# Fitting a nanobody to a helical acyltransferase surface

The surface this nanobody covers is mostly helix, with a few loops at its edges, and it mixes nonpolar, polar and acidic side chains. It belongs to acyl-[acyl-carrier-protein]--UDP-N-acetylglucosamine O-acyltransferase from spotted fever group bacteria, and the sequence may be just one domain of that protein.

Target: MKVYDSVKCNVVFGSAISNIQLGNLEEAEKNIQMMEDMFNQNLVDQTDIATIYYAKAKLFNIQGKNYEALRRIDDTINACIENGMKPQDLFLTGSYFIKLDVLNNLKKHQEALSLLE

Starting nanobody: QVQLVESGGGSVQAGGSLRLSCAASGSNIQILDVGWFRQAPGKEREGVAALKASTGKTYYANSVKGRFTVSLDNAKNTVYLQMNSLKPEDTALYYCAAFIARIGDSGYFPFYTYWGQGTQVTVSA

Predicted complex (target, then binder):
């Protein structure tokens, strides 16, 4: 049952985000690896790639790896749209907020303003 | 602040039906994914049903496929599990789990999985 394991994957995602916020970056990397392992073993739904991309983008962002973060957050947004998410869906909205932060770090302010549309 | 509360459990004879509810409390939330789980005494917890809110796609354990239906009422932030043609082996404590987005302070968007306390379903022969 794939979506049963998606619930487990979402729990591990929460751990990754919490570890990133606490500065426990080694633990966050382990959490993300666990999610990837589940995905590569076909234990979760293909739409769950979006949470993996999101966690990676968040990690790169906190590490100051702004171009890597931008690449992963664009992957996140594209996956969300392909999954049928709309601008009012909070996961997609949250992903746009990460992109705004990354673009600001890269001094791309005009591009960031166009996302607020 | 987010709580999941299950209801609708109870006793029923084999062949009967029950409808479980799992209501999410809290403001400025969105249910992204939901799963129903069950655990019988002395057994491991197993996944029963799940729903991906973005696609509307549903998934079921083989043991319940065709008998159980999961659904989501976005307006009420409530997840349902309709259980038909119940069998004694469906007897268990049923839990919901939901991956929920919340609007936090200063544009922060937490995404966490929340669990309910469980509701008992008993099916007699």
């Amino acid at each position: 049952m794939k979506v049963y394991d998606s619930v487990k994957c979402n729990v591990v995602f929460g751990s990754a985000i919490s570890n990133i916020q606490l500065g426990n970056l080694e633990e966050a990397e382990k959490n993300i690896q666990m999610m990837e392992d589940m995905f590569n073993q076909n234990l979760v739904d293909q739409t769950d790639i979006a949470t993996i991309y999101y966690a990676k983008a968040k990690l790169f962002n906190i590490q100051g790896k702004n171009y890597e973060a931008l690449r992963r957050i664009d992957d996140t947004i594209n996956a969300c749209i392909e999954n049928g998410m709309k601008p009012q869906d909070l996961f997609l909205t949250g992903s746009y907020f990460i992109k705004l932060d990354v673009l600001n770090n890269l001094k791309k302010h005009q591009e960031a303003l166009s996302l607020l549309e | 602040q987010v709580q999941l509360v299950e209801s609708g459990g109870g006793s029923v004879q084999a062949g009967g039906s029950l409808r479980l509810s799992c209501a999410a409390s809290g403001s400025n939330i969105q249910i992204l994914d939901v799963g129903w789980f069950r655990q019988a005494p002395g057994k491991e917890r197993e996944g029963v049903a799940a729903l991906k809110a973005s696609t509307g796609k549903t998934y079921y354990a083989n043991s319940v496929k065709g008998r159980f239906t999961v659904s989501l009422d976005n307006a009420k932030n409530t997840v349902y599990l309709q259980m038909n043609s119940l069998k004694p082996e469906d007897t268990a404590l049923y839990y919901c789990a939901a991956f929920i987005a919340r609007i936090g302070d200063s544009g922060y968007f937490p995404f966490y999985t929340y669990w309910g306390q469980g509701t008992q379903v008993t099916v007699s022969a």

Residues are numbered sequentially along each chain, not by an antibody scheme. All structures and effects here are computed predictions about the interface, not measurements. Each round changes the best design so far, called the parent, and is compared with it.

## CDR2 and the target's first helix

What happens when I29V in CDR1, K52Y in CDR2 and T113I in CDR3 arrive together? The result is a large predicted loss, and the starting design remains the parent. In it, binder Lys52 forms a salt bridge with target Asp48, Thr113 rests on target Val11, and Ile29 only grazes target Leu90. The variant cannot be placed reliably on the target. Tyrosine lacks lysine's positive charge, so losing the bridge is a plausible cause, though the other changes may contribute.

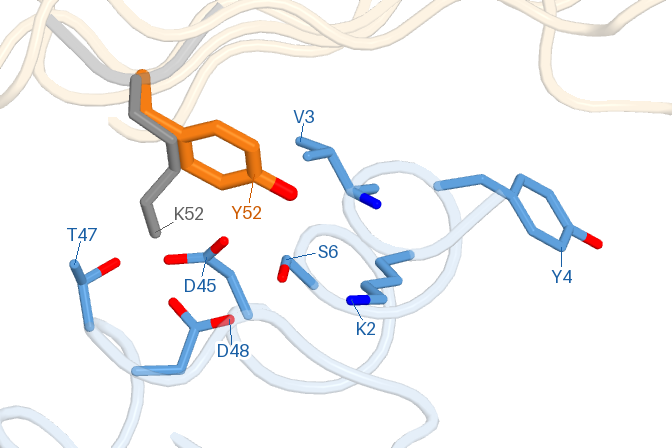
K52Y laid onto the parent's pose near target Asp45 and Asp48, with the old side chain gray, the new one orange and target residues blue. Each close-up shows one of several predicted models, with close polar atoms joined by dashes; the description keeps to bonds found in a majority of the models.

How do A50E and S54F, both in CDR2, fare? They are predicted to improve binding, and this design becomes the parent. Binder Glu50 keeps alanine's contact with target Val3 and adds a hydrogen bond to Ser6. Binder Phe54 lies against target Met85, as serine did, and also reaches Asp89, its ring a natural partner for methionine's nonpolar chain. The binder's Asp33 and Lys52 gain hydrogen bonds to Ser6 too. Either change, or both, could account for the gain.

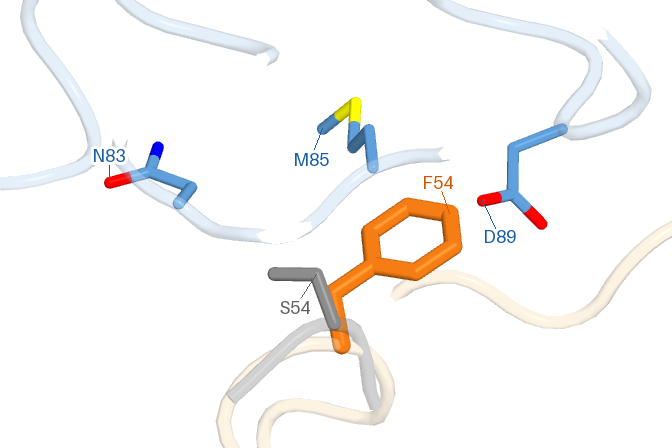
S54F with target Asn83, Met85 and Asp89.

## CDR3 along the target's Asn10, Val11 and Phe13

What does T113V do on its own? Predicted affinity stays about the same, so the parent is kept. Valine has threonine's shape, with a methyl in place of the hydroxyl. It still meets target Val11 and adds Asn10, while binder Phe111 loses contact with target Ile17. The hydroxyl seems dispensable.

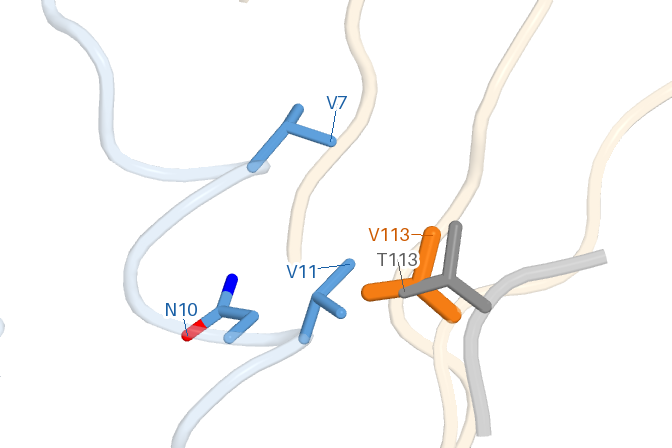
T113V with target Val7, Asn10 and Val11.

And T55D in CDR2, combined with F111W and T113Y? These are expected to hurt badly and are dropped. The parent's Phe111 nestles among target Phe13, Ile17, Tyr54 and Phe91, its Thr113 meets Val11, and its Thr55 lightly brushes Thr47 and Asn83. No dependable binding pose emerges for the variant. Two enlarged side chains may crowd the helix, and the new aspartate adds negative charge near an acidic region, but these effects cannot be separated.

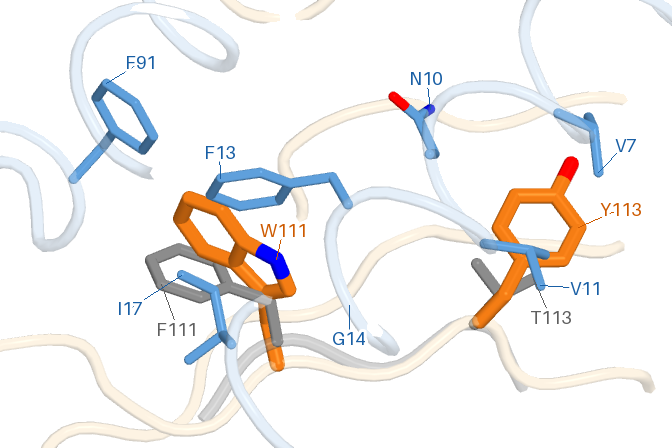
F111W and T113Y laid onto the parent's pose, with target Asn10, Val11, Phe13, Ile17 and Phe91.

What follows from F99H and R102F in CDR3? Predicted affinity decreases sharply, and the parent stands. Binder Phe99 lies against target Asn10 and Phe13, whereas Arg102 hardly reaches Leu90. With both replaced, the nanobody's position becomes uncertain. Histidine keeps a ring but is more polar, which may suit Phe13 poorly, although R102F could share the blame.

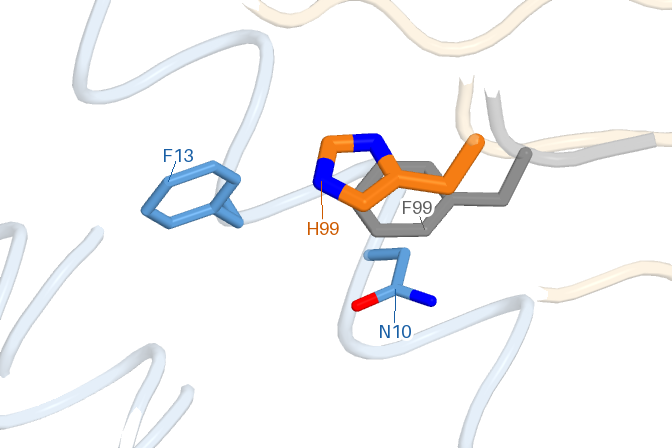
F99H with target Asn10 and Phe13.

How about the neighboring changes Y112F and T113R? They bring a large predicted loss and are not kept. Binder Tyr112 only skims target Ser18 and Thr113 sits on Val11, but neither replacement holds a consistent contact. The binder's framework residue Phe37 also loses target Tyr4. A long, charged arginine is probably a poor match for Val11, though it is not tested alone.

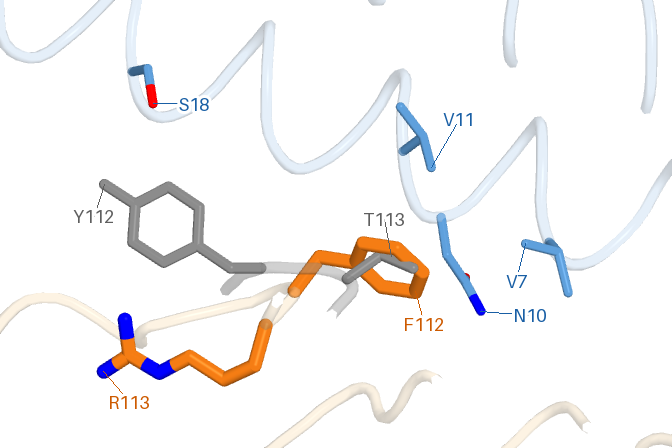
T113R and Y112F with target Val7, Asn10, Val11 and Ser18.

## CDR3 and the edges of the site

What if Y108R in CDR3 accompanies T113V? Predicted binding is essentially unchanged, and the parent stays. Binder Val113 again meets target Asn10 and Val11, while Arg108 gives up tyrosine's contact with Gln21 and finds no lasting substitute. Elsewhere, binder Asp33 and Lys52 lose their hydrogen bonds to target Ser6, while Phe99 gains target Thr51 and Phe109 gains Leu90. Since T113V alone is also neutral, the Gln21 contact appears to matter little.

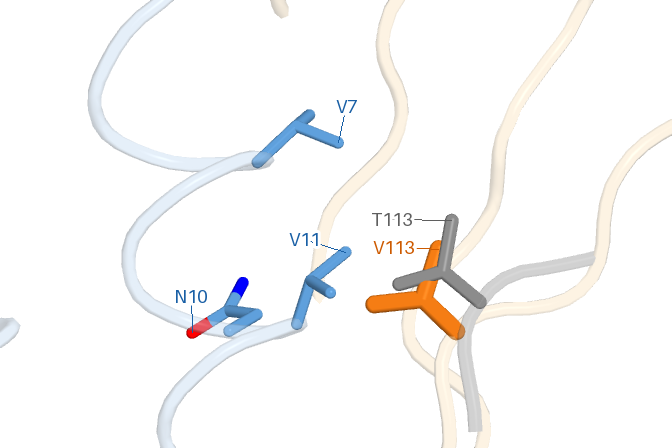
T113V with target Val7, Asn10 and Val11.

Where do T55A, R102P and I103T lead? They are predicted to impair binding, so they are left behind. Binder positions 55 and 102 are marginal contacts both before and after. Ile103, however, presses against target Leu90, and the smaller, more polar threonine does not keep that contact. The hydrogen bonds from binder Asp33 and Lys52 to target Ser6 also go, as does Phe111's contact with Ile17. Uncovering Leu90 may explain the loss, or proline may constrain the loop unfavorably.

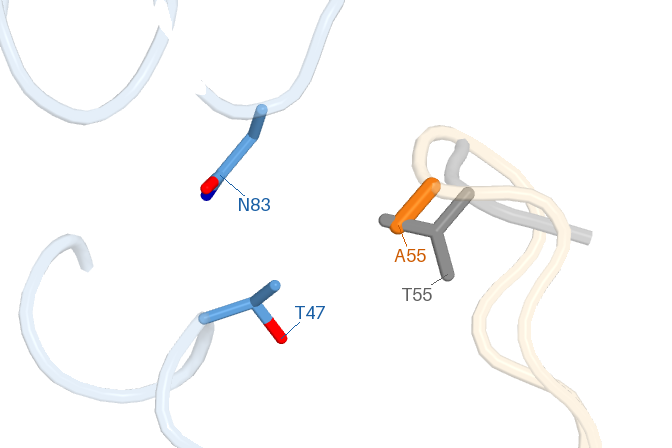
T55A with target Thr47 and Asn83.

What is the effect of Y59A in CDR2 with F99L in CDR3? There is no clear predicted gain or loss, and the parent is retained. Binder Ala59 cannot make tyrosine's hydrogen bond to target Asp45 and only brushes Val3. Binder Leu99 keeps target Asn10 but loses Phe13. This suggests that the hydrogen bond is expendable and that a nonpolar side chain without a ring can serve at 99, although shifts in neighboring contacts may compensate.

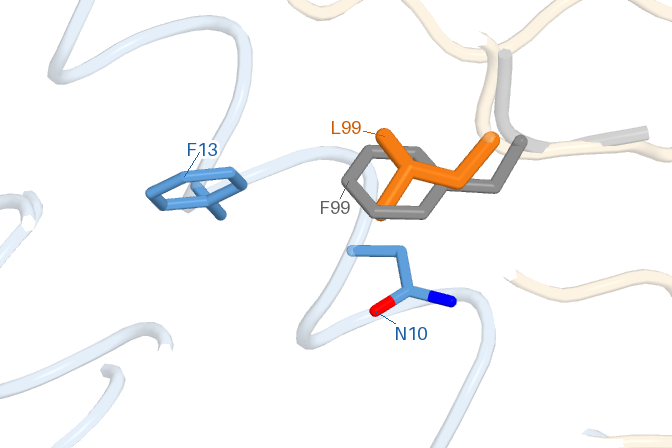
F99L with target Asn10 and Phe13.

## Around the target's Asn10 and Leu90

What comes of D33E in CDR1 with A101V and T113V in CDR3? Predicted affinity increases, and all three pass into the new parent. Binder Glu33 keeps aspartate's hydrogen bond to target Asn10 but loses the one to Ser6, and its negative charge lies near Asp48. Binder Val101 offers target Leu90 more nonpolar surface than alanine did, and Val113 touches Asn10 as well as Val11. The binder's Thr55 and Lys57 also settle against target Thr47 and Asp45, respectively. T113V was neutral alone, which points toward the other changes or the combination.

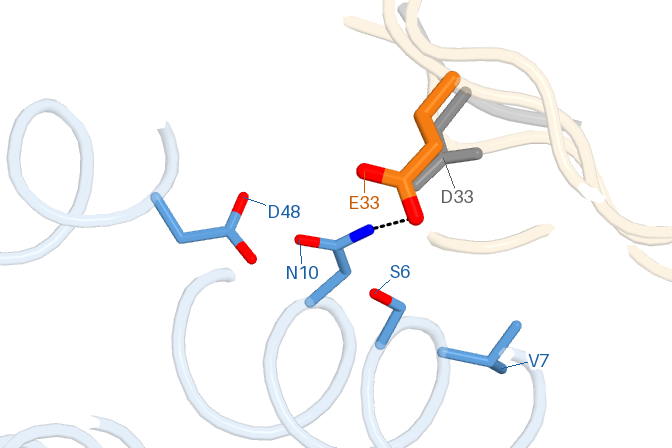
D33E with target Ser6, Val7, Asn10 and Asp48.

What does the single change F99N do? It is expected to hurt severely and is discarded. Binder Phe99 covers target Asn10 and Phe13, and with asparagine there the complex has no reliable predicted arrangement. This time the loss belongs to one position. Given that leucine was tolerated and the histidine variant was not, position 99 seems to need nonpolar bulk more than a ring.

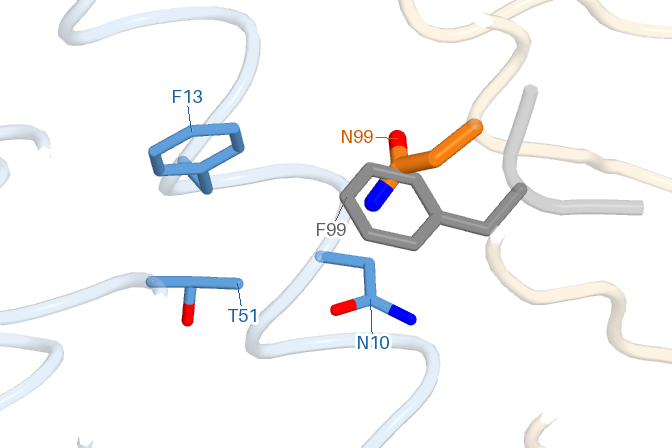
F99N with target Asn10, Phe13 and Thr51.

## The acidic patch and the rim

How do K52Y and Y59I in CDR2 fare alongside F111Y in CDR3? The predicted loss is large, and the parent stays. Its Lys52 lies against target Asp45 and pairs with Asp48, its Tyr59 touches Lys2 and hydrogen-bonds to Asp45, and its Phe111 fills the patch around Phe13 and Phe91. The variant has no trustworthy pose. Because alanine was tolerated at 59, suspicion falls more on the missing charge at 52 or the added hydroxyl at 111.

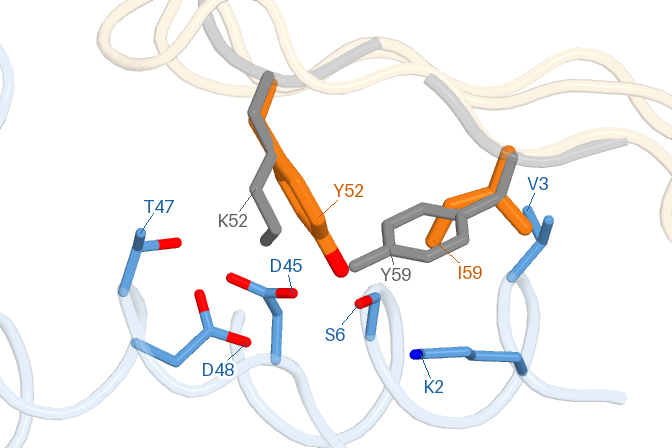
K52Y and Y59I laid onto the parent's pose, with target Lys2, Val3, Asp45 and Asp48.

What about P110D in CDR3? Predicted affinity holds level, and the change is not carried forward. Binder Pro110 has no regular partner on the target, and aspartate only just reaches Gln21, while neighboring Phe109 picks up target Leu90. A position so peripheral can probably accept a charge at little cost.

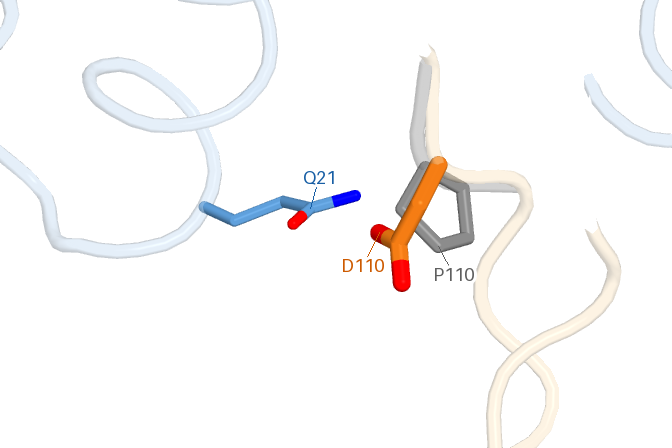
P110D with target Gln21.

## Both ends of the target's first helix

What happens with E50W in CDR2? This change is predicted to improve binding and gives a new parent. Like glutamate, binder Trp50 contacts target Val3 and hydrogen-bonds to Ser6, but it also reaches Val7. Its broad ring can cover both valines while the ring NH offers a hydrogen bond, which likely outweighs the loss of binder Thr55's contact with target Thr47 and Lys57's close packing with Asp45. Removing a negative charge near the acidic patch may help too.

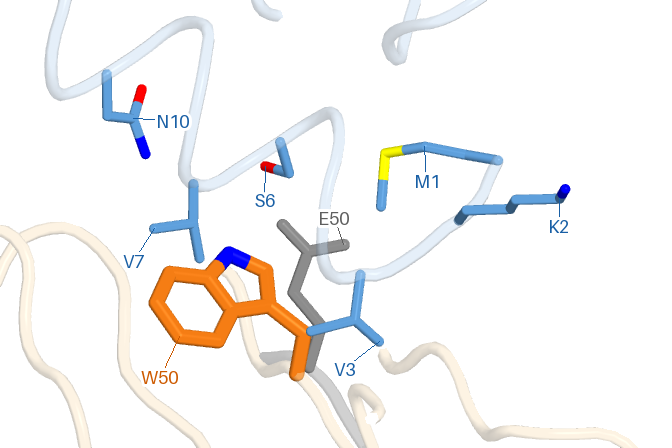
E50W with target Val3, Ser6, Val7 and Asn10.

And what of K57D in CDR2 together with F99H and F111Y? Predicted affinity decreases steeply, so the parent is kept. Binder Lys57 forms a salt bridge with target Asp45, which an aspartate would be expected to repel. The other changes add polarity to the binder rings that flank target Phe13. The variant cannot be positioned with confidence, and any of the three could be responsible.

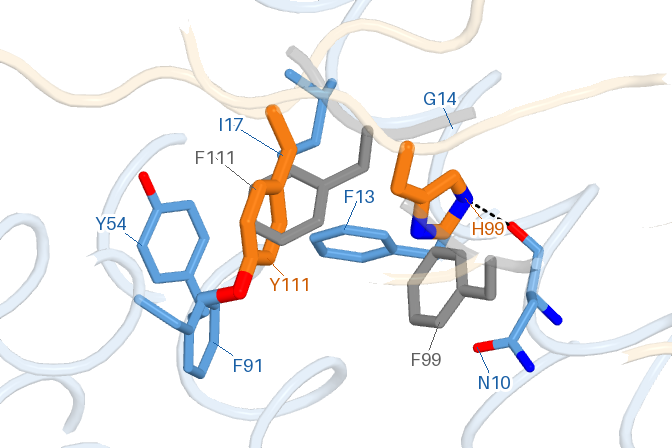
F111Y and F99H with target Asn10, Phe13, Ile17, Tyr54 and Phe91.

## What this surface asks of a binder

The best design carries D33E, A50W, S54F, A101V and T113V. It shows a large predicted gain over the start, and its interface is modelled with confidence.

Final nanobody: QVQLVESGGGSVQAGGSLRLSCAASGSNIQILEVGWFRQAPGKEREGVAWLKAFTGKTYYANSVKGRFTVSLDNAKNTVYLQMNSLKPEDTALYYCAAFIVRIGDSGYFPFYVYWGQGTQVTVSA

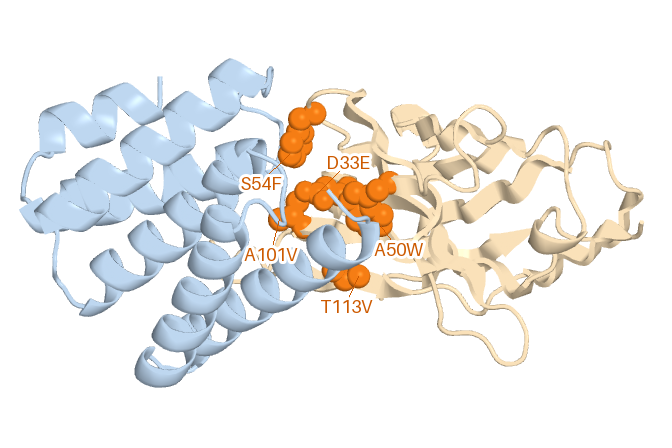
The final complex, with the target pale blue, the binder pale orange and side chains that differ from the start as orange spheres.

The predictions favor nonpolar cover for the target's helices. The clearest lessons come from single changes: tryptophan at binder position 50, over target Val3, Ser6 and Val7, and a bulky nonpolar residue at 99, beside Asn10 and Phe13. The favored design also has binder Phe111 among target Phe13, Ile17, Tyr54 and Phe91, Val101 and Ile103 on Leu90, Phe54 on Met85, and a compact valine at 113 on Val11, where threonine also serves.

Polar contacts complete the predicted interface. Binder Lys52 and Lys57 pair with target Asp48 and Asp45, respectively, and Glu33 hydrogen-bonds to Asn10 and, in the final model, Ser6. Binder positions 59, 108 and 110 appear more forgiving.

The predictions argue most directly against a small polar residue at 99. They also discourage replacing either lysine, enlarging 111 or 113, and making 103 polar, though those warnings rest on rounds with several changes at once.